# A nanobody on a sigma factor: reading the interface change by change

The target is an RNA polymerase sigma factor from Planococcaceae, possibly only one domain of it. Sigma factors guide RNA polymerase to promoters.

Target sequence: MDTQETVAQWYDDYGEAIFTYILMMVKDYQHAEDLTQETFVKAYRKHDTFLHQSSIKTWLFSIAQNTTKDYLRKKNPLQHYLDLSLNDRDLAPLPHQLMEMNEREVVLIHTLQKLKPSYRQVIVLRKLKEFSTKETAEVLGWSDSKVKSTLQRGLQELKYKLIEGGFRYEAII

The binder is a nanobody, numbered here straight along its chain.

Starting nanobody: QVQLVESGGALVQPGGSLRLSCAASGFSVGRYEMRWYRQAPGKEREWVAGMLPRSGSTSYEDSVKGRFTISRDDARNTVYLQMNSLKPEDTAVYYCNVLIFLSYWGQGTQVTVSS

This is the structural model for those sequences.
């Protein structure tokens, strides 16, 4: 299978998971689609470097993380205001298109999107995407200890924000 | 609504075999990554096996490679874990898992390997 066919199969297998991760980070459907496509363009260009050290899934997510991080660093004040406006609206990703989501699931997603980026990233990878500590460290460029400590603090903040919003946090993660 | 219902857990002798089933509803098992996890008493839940949505490619945790096989039946919307050459270390509650936007879990089924 040539490189183009291989990356197309990776898109089929991982594209949706990468898209939903990026959407949790950027809170904008069109930008998440663009960043997902950019991720796989980069995967195509970097195909031969993959053969060295990690699973395909972890490697693709690390490209997605770096691509999204670069986008967010360049984000201007106007885009920030647009994100706040979208936060006043239901940003629940594609509930009518991808899956049935109940009220608890929508609340969880909105609350995660209110967390600072480091908490959101580690919680989504560790608890929603079920990456190991080591895999999460690779994706984020963190140490294993930073993953563990940031996850612990992030989960406490998530719990606080869920209680503040009047919702029970039990069995969410 | 997404639901996963595991079944097939039992008490088996070392060296025995067991097949777990995970009946899914609310989504198609061929569309999303399906996974098996297990949790032994006093231990963290650990990933055991996974199956990719489109390709159907399988992957396994090192200690179960060659002994466990994940498979699916798209027509019955069911995922299986065939467990052969069972060891006492395989004793755990086994969970089926799907990753859509969120992770969804079944209630688990107990596997006990003891003489």
């Amino acid at each position: 299978m040539d490189t183009q066919e291989t990356v197309a199969q990776w898109y089929d297998d991982y594209g949706e998971a990468i898209f939903t991760y990026i959407l949790m980070m950027v809170k904008d459907y069109q930008h998440a689609e663009d960043l997902t496509q950019e991720t796989f363009v980069k995967a195509y260009r970097k195909h031969d470097t993959f053969l060295h050290q990690s699973s395909i899934k972890t490697w693709l997510f690390s490209i997605a993380q770096n691509t999204t991080k670069d986008y967010l660093r360049k984000k201007n004040p106007l885009q920030h205001y647009l994100d706040l406006s979208l936060n006043d609206r239901d940003l629940a990703p594609l509930p009518h298109q991808l899956m049935e989501m109940n009220e608890r699931e929508v609340v969880l997603i909105h609350t995660l999107q209110k967390l600072k980026p480091s908490y959101r990233q580690v919680i989504v990878l560790r608890k929603l995407k079920e990456f190991s500590t080591k895999e999460t460290a690779e994706v984020l460029g963190w140490s294993d200890s930073k993953v563990k400590s940031t996850l612990q603090r992030g989960l406490q903040e998530l719990k606080y924000k869920l209680i503040e919003g009047g919702f029970r946090y039990e069995a969410i993660i | 609504q997404v639901q996963l219902v595991e079944s097939g857990g039992a008490l088996v002798q070392p060296g025995g075999s067991l097949r777990l089933s995970c009946a899914a509803s609310g989504f198609s098992v061929g569309r999303y990554e399906m996974r098996w996890y297990r949790q032994a008493p006093g231990k963290e839940r650990e990933w055991v096996a996974g199956m990719l949505p489109r390709s159907g490619s399988t992957s396994y945790e090192d200690s179960v490679k060659g002994r466990f096989t994940i498979s699916r039946d798209d027509a019955r919307n069911t995922v299986y874990l065939q467990m052969n050459s069972l060891k006492p270390e395989d004793t755990a509650v086994y969970y089926c898992n799907v990753l859509i936007f969120l992770s969804y879990w079944g209630q688990g089924t107990q596997v006990t390997v003891s003489s």

The target's site mixes characters. One helix offers acidic D12, D13 and E16, then T20 and M24. Nearby lie greasy M99, I109 and L128, acidic E100 and E105, and basic K57 and K129. The binder meets the acidic stretch mainly with CDR2, and the greasy and basic parts mainly with CDR3.

Nothing here is measured in a lab: the structures are predicted, and each effect is called from the prediction model's own score for the interface. Each mutant is compared with the reference, the best design so far, which at first is the starting nanobody.

## CDR2 on the acidic helix, CDR3 in the greasy patch

What happens with L52Y + S55Y + F101I? In the binder, L52 rests on the target's D13 and Y14, S55 touches Q9 and hydrogen-bonds to D13, and F101 sits among T20, M24 and I109. The calculation disfavors this mutant, and the reference stays. None of the three new side chains is placed with confidence, so the contacts can't say which change matters.

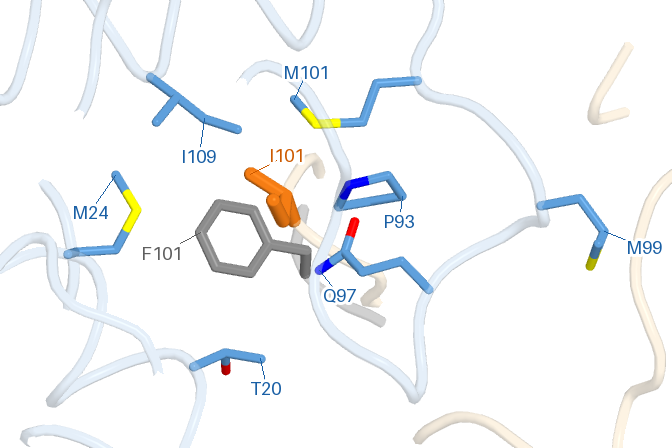
Close-up of F101I, with the old side chain gray, the new one orange, and the target's T20, M24, M99 and I109 among the residues in blue. Dashes in these pictures mark polar contacts in a single prediction; only those that persist from model to model count as bonds in the text.

Can I100M + F101I reshape the greasy part of CDR3? The binder's I100 leans on the target's M99, beside F101's patch. Predicted affinity decreases, so the reference is unchanged. Both replacements are still hydrophobic, and with no reliable placement for either, the cause stays open.

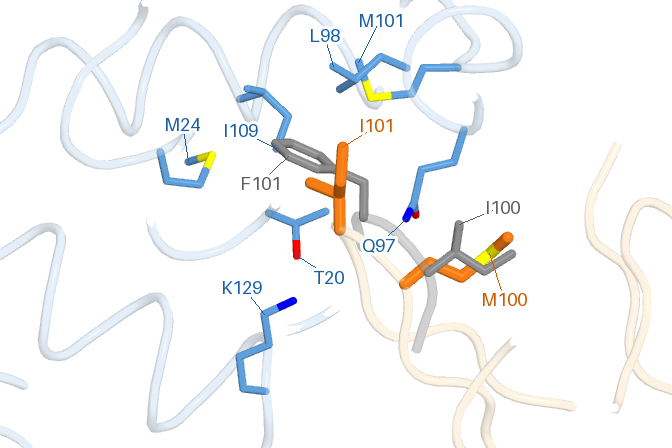
Close-up of I100M and F101I near the target's T20, M24, I109 and K129.

How does R54L + L99R + S103H fare? The binder's R54 forms a salt bridge with the target's D12, L99 lies against K129, and S103 only grazes L128 and E130. The modelled interaction gets weaker, and the reference holds. The new positions are uncertain, but charge offers a plausible reason: R54L gives up a positive partner for D12, while L99R brings a positive group towards K129.

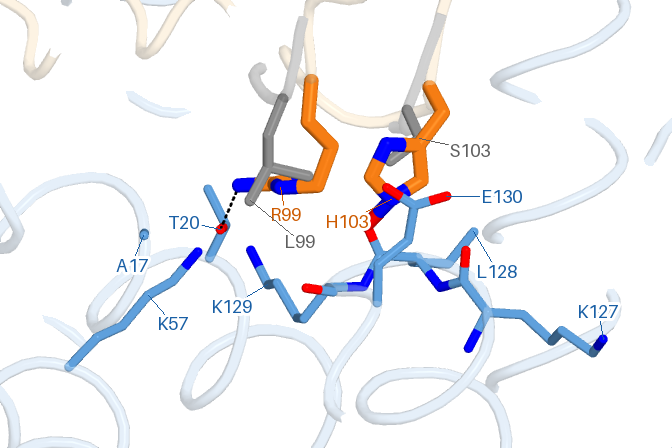
Close-up of L99R and S103H near the target's K57, L128, K129 and E130.

And S55Y by itself? The binder's small S55 touches the target's Q9 and bonds to D13 through both backbone and side chain. This mutant is less likely to bind, by the model, and is not kept. Y55 has no trustworthy position; tyrosine's much greater bulk may simply not suit this spot. Here the effect belongs to one change alone.

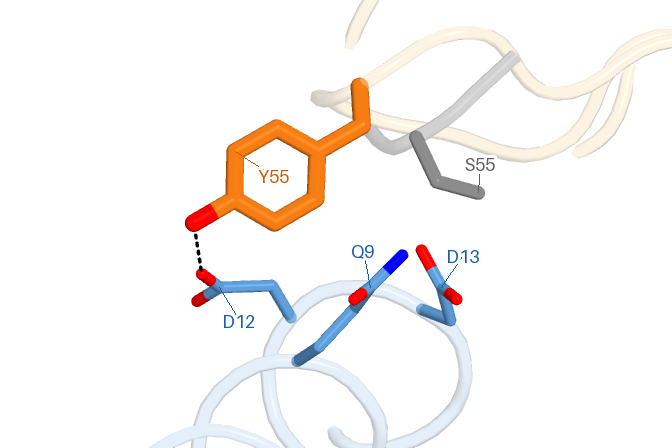
Close-up of S55Y near the target's Q9, D12 and D13.

## The CDR1 edge and the CDR3 tip

Does R31L matter? The binder's R31 makes only slight contact with the target's E16 and Q97. Predicted affinity stays about level, and the reference is retained. L31 finds no lasting contact, and S55 loses its touch on Q9. Probably R31 contributes little here, so there is little to lose.

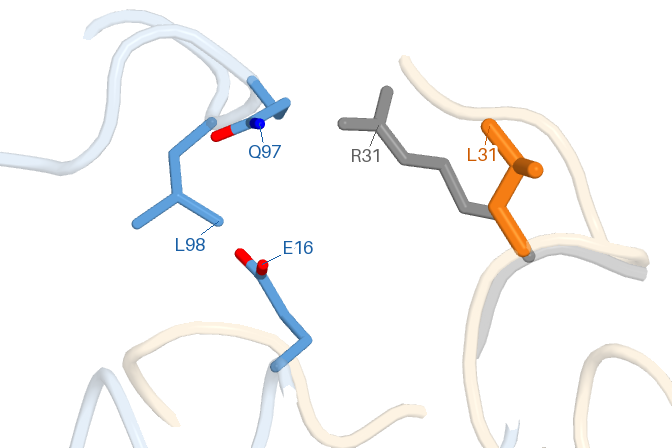
Close-up of R31L near the target's E16, Q97 and L98.

What of F101M + S103D? F101 still fills the patch around the target's T20, M24 and I109, and S103 still grazes L128 and E130. The pair is predicted to diminish binding, and the reference stands. Neither new side chain is confidently placed. An acidic D103 near the target's E130 could be repelled, though F101M may share the blame.

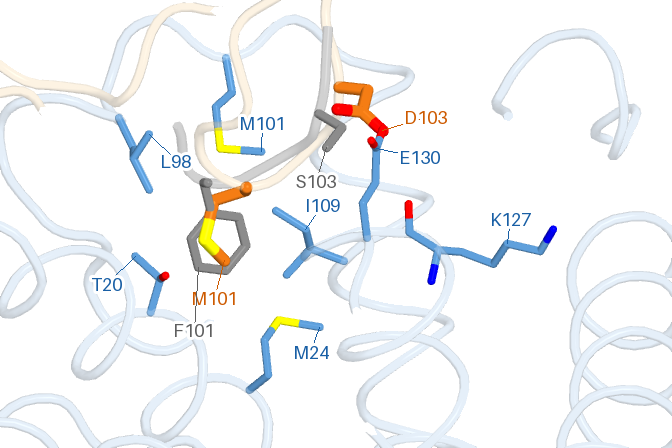
Close-up of F101M and S103D near the target's T20, M24, I109 and E130.

Would L99N suit the CDR3 tip? The binder's greasy L99 lies against the target's K129. The modelled interaction gets far stronger, and L99N joins the reference. N99 now touches both L128 and K129. Neighbors shift too: F101 reaches L23, L102 reaches L108 and S103 reaches L128, while S55 again loses Q9. A polar side chain probably sits more comfortably beside a lysine than leucine does.

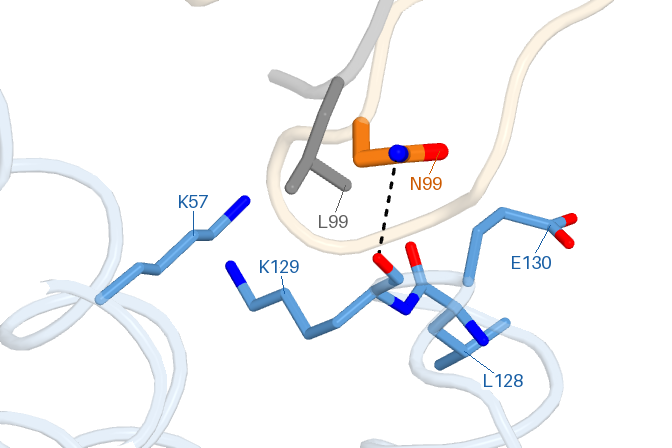
Close-up of L99N near the target's K57, L128, K129 and E130.

## Y104, and arginines at 57 and 102

Can Y104N hold the end of CDR3? The binder's Y104 packs against the target's E105 and hydrogen-bonds to it. Predicted affinity decreases, so the reference keeps Y104. N104 has no steady contact, and N99, F101 and L102 each lose one, although I100 gains a backbone hydrogen bond to T20. The shorter asparagine likely fails to replace tyrosine's reach and ring.

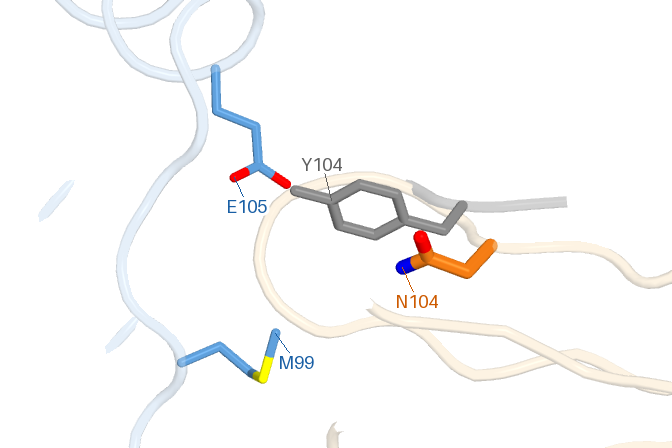
Close-up of Y104N near the target's M99 and E105.

What do two arginines do, in S57R + L102R? The binder's S57 has no steady contact, while L102 packs among the target's E105, L108, I109 and L128. The calculation favors this mutant, and both changes enter the reference. R57 forms a salt bridge with D13 and touches Q9. R102 keeps L128 and hydrogen-bonds to the backbone of I172, despite sitting near the like-charged R104. N99 now bonds to K129 and to the backbone of L128, while R54 and S55 lose backbone bonds to D13. Opposite charge at D13 is a likely help, but the two changes are not separated.

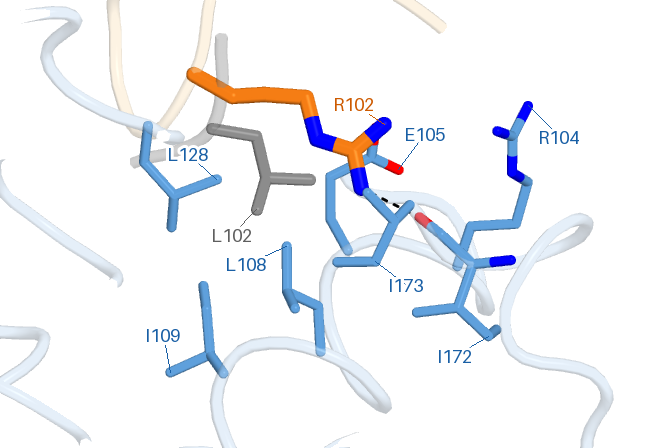
Close-up of L102R near the target's R104, E105, L128, I172 and I173.

## Larger and greasier side chains across the loops

How does Y32L + N99W + F101L do? The binder's Y32 packs on the target's E16 and its side chain bonds to the backbone of L98; N99 bonds to K129 and to the backbone of L128; F101 sits in a greasy cluster that includes M24 and I109. Binding is predicted to be far weaker, and the reference is kept. No new side chain is reliably placed. Leucine and tryptophan may be poor stand-ins for the polar groups of Y32 and N99, but the shares are unknown.

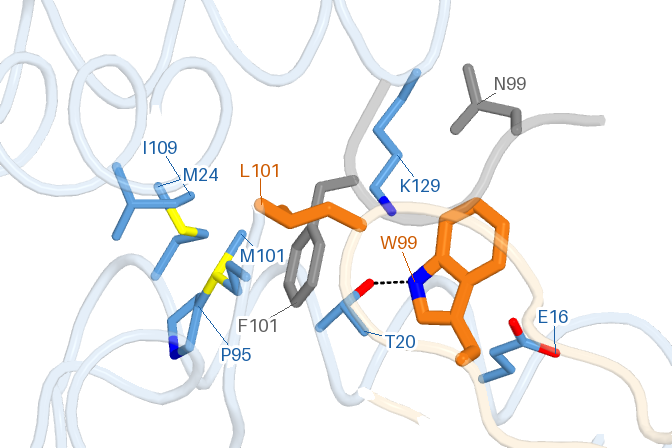
Close-up of N99W and F101L near the target's T20, M24, I109 and K129.

Does adding reach help, in P53Y + N99E + S103Y? The binder's P53 packs on the target's D13, N99 has its bonds to L128 and K129, and S103 hydrogen-bonds to E130. By the model, this mutant is much less likely to bind, and it is dropped. Yet Y53 spreads over D12, D13, Y14 and E16, E99 forms salt bridges with K57 and K129, and Y103 touches K129 and E130. R31 does lose E16 and Q97, but the contacts as a whole don't explain so large a drop.

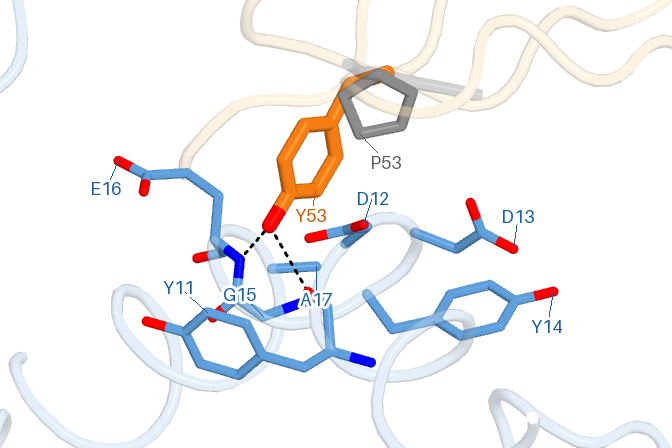
Close-up of P53Y near the target's D12, D13, Y14, G15 and E16.

## L52, F27 and the CDR1 base

Is grease needed at 52, or will L52N do? The binder's L52 packs on the target's D13 and Y14. The calculation sees hardly any difference, and the reference keeps L52. N52 gives up Y14 but hydrogen-bonds to D13, which looks like an even trade.

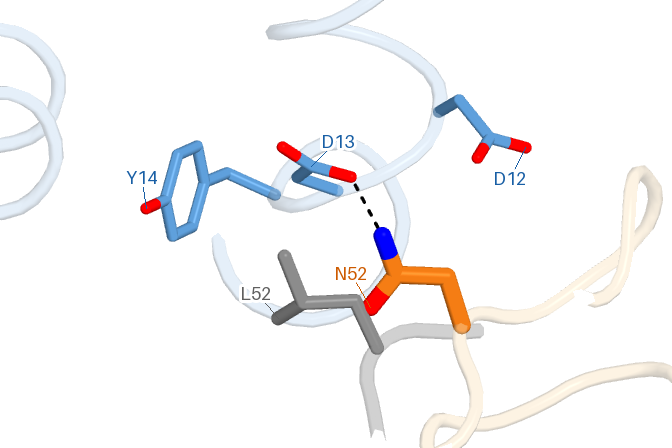
Close-up of L52N near the target's D12, D13 and Y14.

Can F27Y + F101M reshape two aromatic positions? The binder's F27 packs on the target's M99, and F101 on the cluster from T20 to I109. Predicted affinity decreases, and neither change is adopted. Y27 leaves M99 and only brushes E100; M101 keeps T20 and M24 but loses L23, L98, M99 and I109. Lost hydrophobic contact is the likely reason, with the shares unclear.

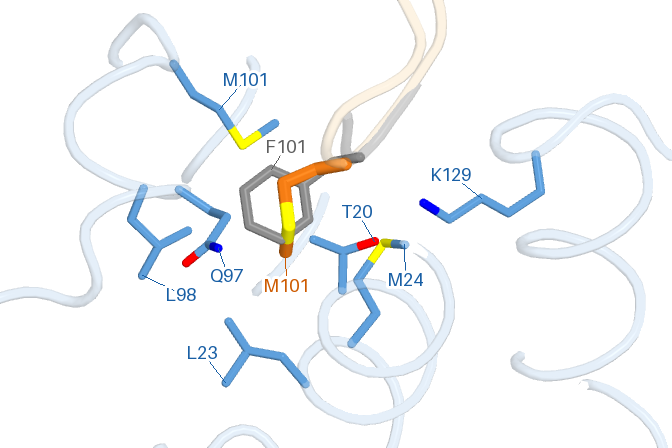
Close-up of F101M near the target's T20, M24, L98 and M101.

What about G26D + Y104W? The binder's G26 shares a backbone-to-backbone hydrogen bond with the target's E100, and Y104 holds E105 and M99. The pair is strongly disfavored by the calculation, and the reference remains. D26 has no steady contact, and W104 only skims N102 and E105. A negative D26 beside E100 invites repulsion, but Y104W may matter as much.

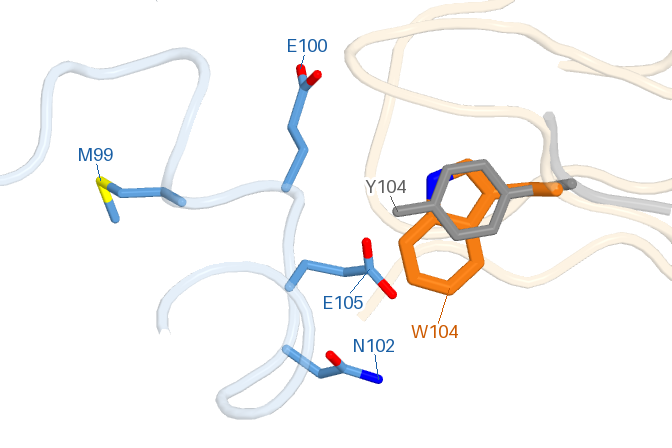
Close-up of Y104W near the target's M99, E100, N102 and E105.

## CDR1 and the greasy patch together

How does G30R + R31H + F101I turn out? The binder's G30 touches nothing steadily, R31 now has a salt bridge with the target's E16, and F101 fills its cluster. The trio is predicted to boost binding, and all three changes enter the reference. R30 still lacks a steady contact. H31 hydrogen-bonds to E16 and packs on P95; I101 packs on M24, M99, E105 and I109. R54 also gains a hydrogen bond to the backbone of P93. Isoleucine is still greasy enough for the patch, it seems, but F101I sat in two weaker mutants before L99N arrived, so its partners or surroundings probably count.

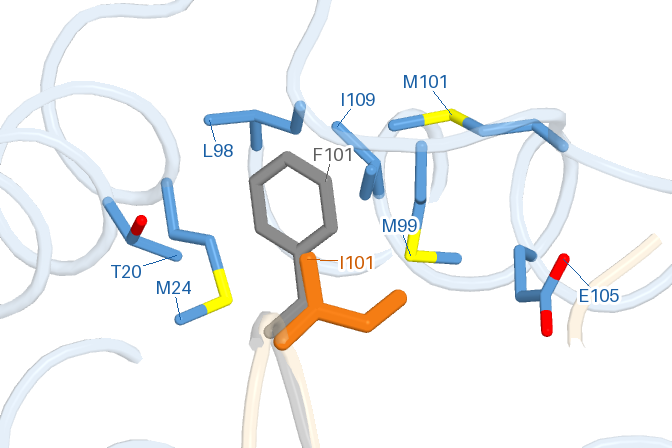
Close-up of F101I near the target's M24, M99, E105 and I109.

## CDR2 charge, Y32 and R102

Can R54Y + S55V + R102Y replace charge and polarity? The binder's R54 now pairs with the target's E16, S55 hydrogen-bonds to Q9, and R102 bonds to the backbone of I172 and I173. The modelled interaction gets weaker, and the reference is untouched. Y102 packs widely, on R104, L108 and L128 among others, but Y54 keeps only D12 and V55 touches nothing steadily. Losing the positive charge opposite E16 is a plausible cost.

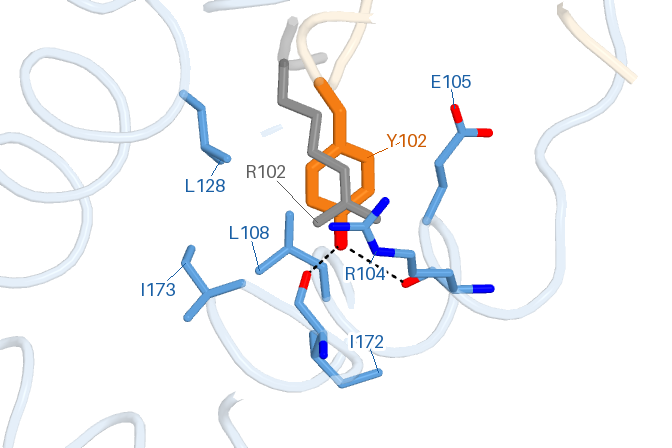
Close-up of R102Y near the target's R104, L108, L128 and I172.

And Y32L + R102E? The binder's Y32 packs on the target's E16 and L98 and bonds to the backbone of L98, while R102 has its bonds to I172 and I173. Predicted affinity falls steeply, and the reference stays. Neither new side chain is placed with confidence. Leucine cannot make Y32's side-chain hydrogen bond, which may be part of the cost; the share of R102E is unknown.

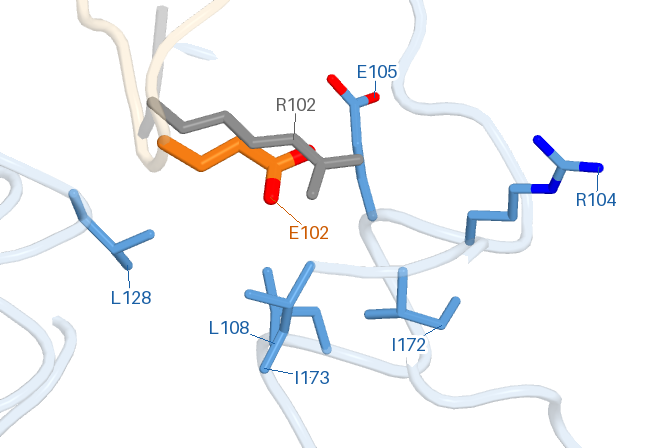
Close-up of R102E near the target's R104, E105, L128 and I172.

## The whole interface

The best design overall is therefore the reference carrying L99N, S57R, L102R, G30R, R31H and F101I, with predicted binding far stronger than at the start.

Final nanobody: QVQLVESGGALVQPGGSLRLSCAASGFSVRHYEMRWYRQAPGKEREWVAGMLPRSGRTSYEDSVKGRFTISRDDARNTVYLQMNSLKPEDTAVYYCNVNIIRSYWGQGTQVTVSS

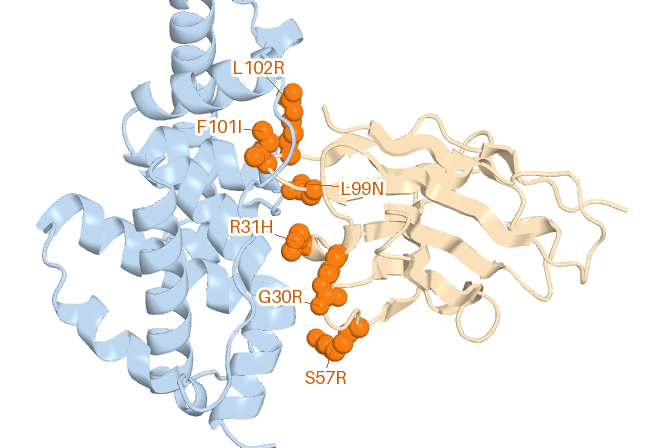
The whole final complex, with the target pale blue, the binder pale orange, and the side chains that differ from the start as orange spheres.

## What this target wants from a binder

Against the target's acidic helix, the predictions favor positive charge in CDR2: R54 facing D12 and E16, and R57 facing D13, though neither is tested alone. Position 55 should stay small, since S55Y does worse by itself; position 52 accepts leucine or asparagine.

In CDR3, N99 suits the ground beside K129 and L128, and its arrival is the clearest single gain. Position 101 wants a hydrophobic side chain for the patch around M24 and I109, with isoleucine carried in the final design; methionine and leucine appear only in weaker combinations. R102 does well near I172, although its own share is unproven. Y104 deserves keeping for E105, as asparagine alone does worse there.

In CDR1, Y32 looks worth keeping, since both mutants with Y32L fall far, always with other changes alongside. Position 31 is more forgiving. The predictions advise against bulk at 55 and, more tentatively, against acidic groups near E100 and E130. They also warn that added contacts alone do not guarantee a better design.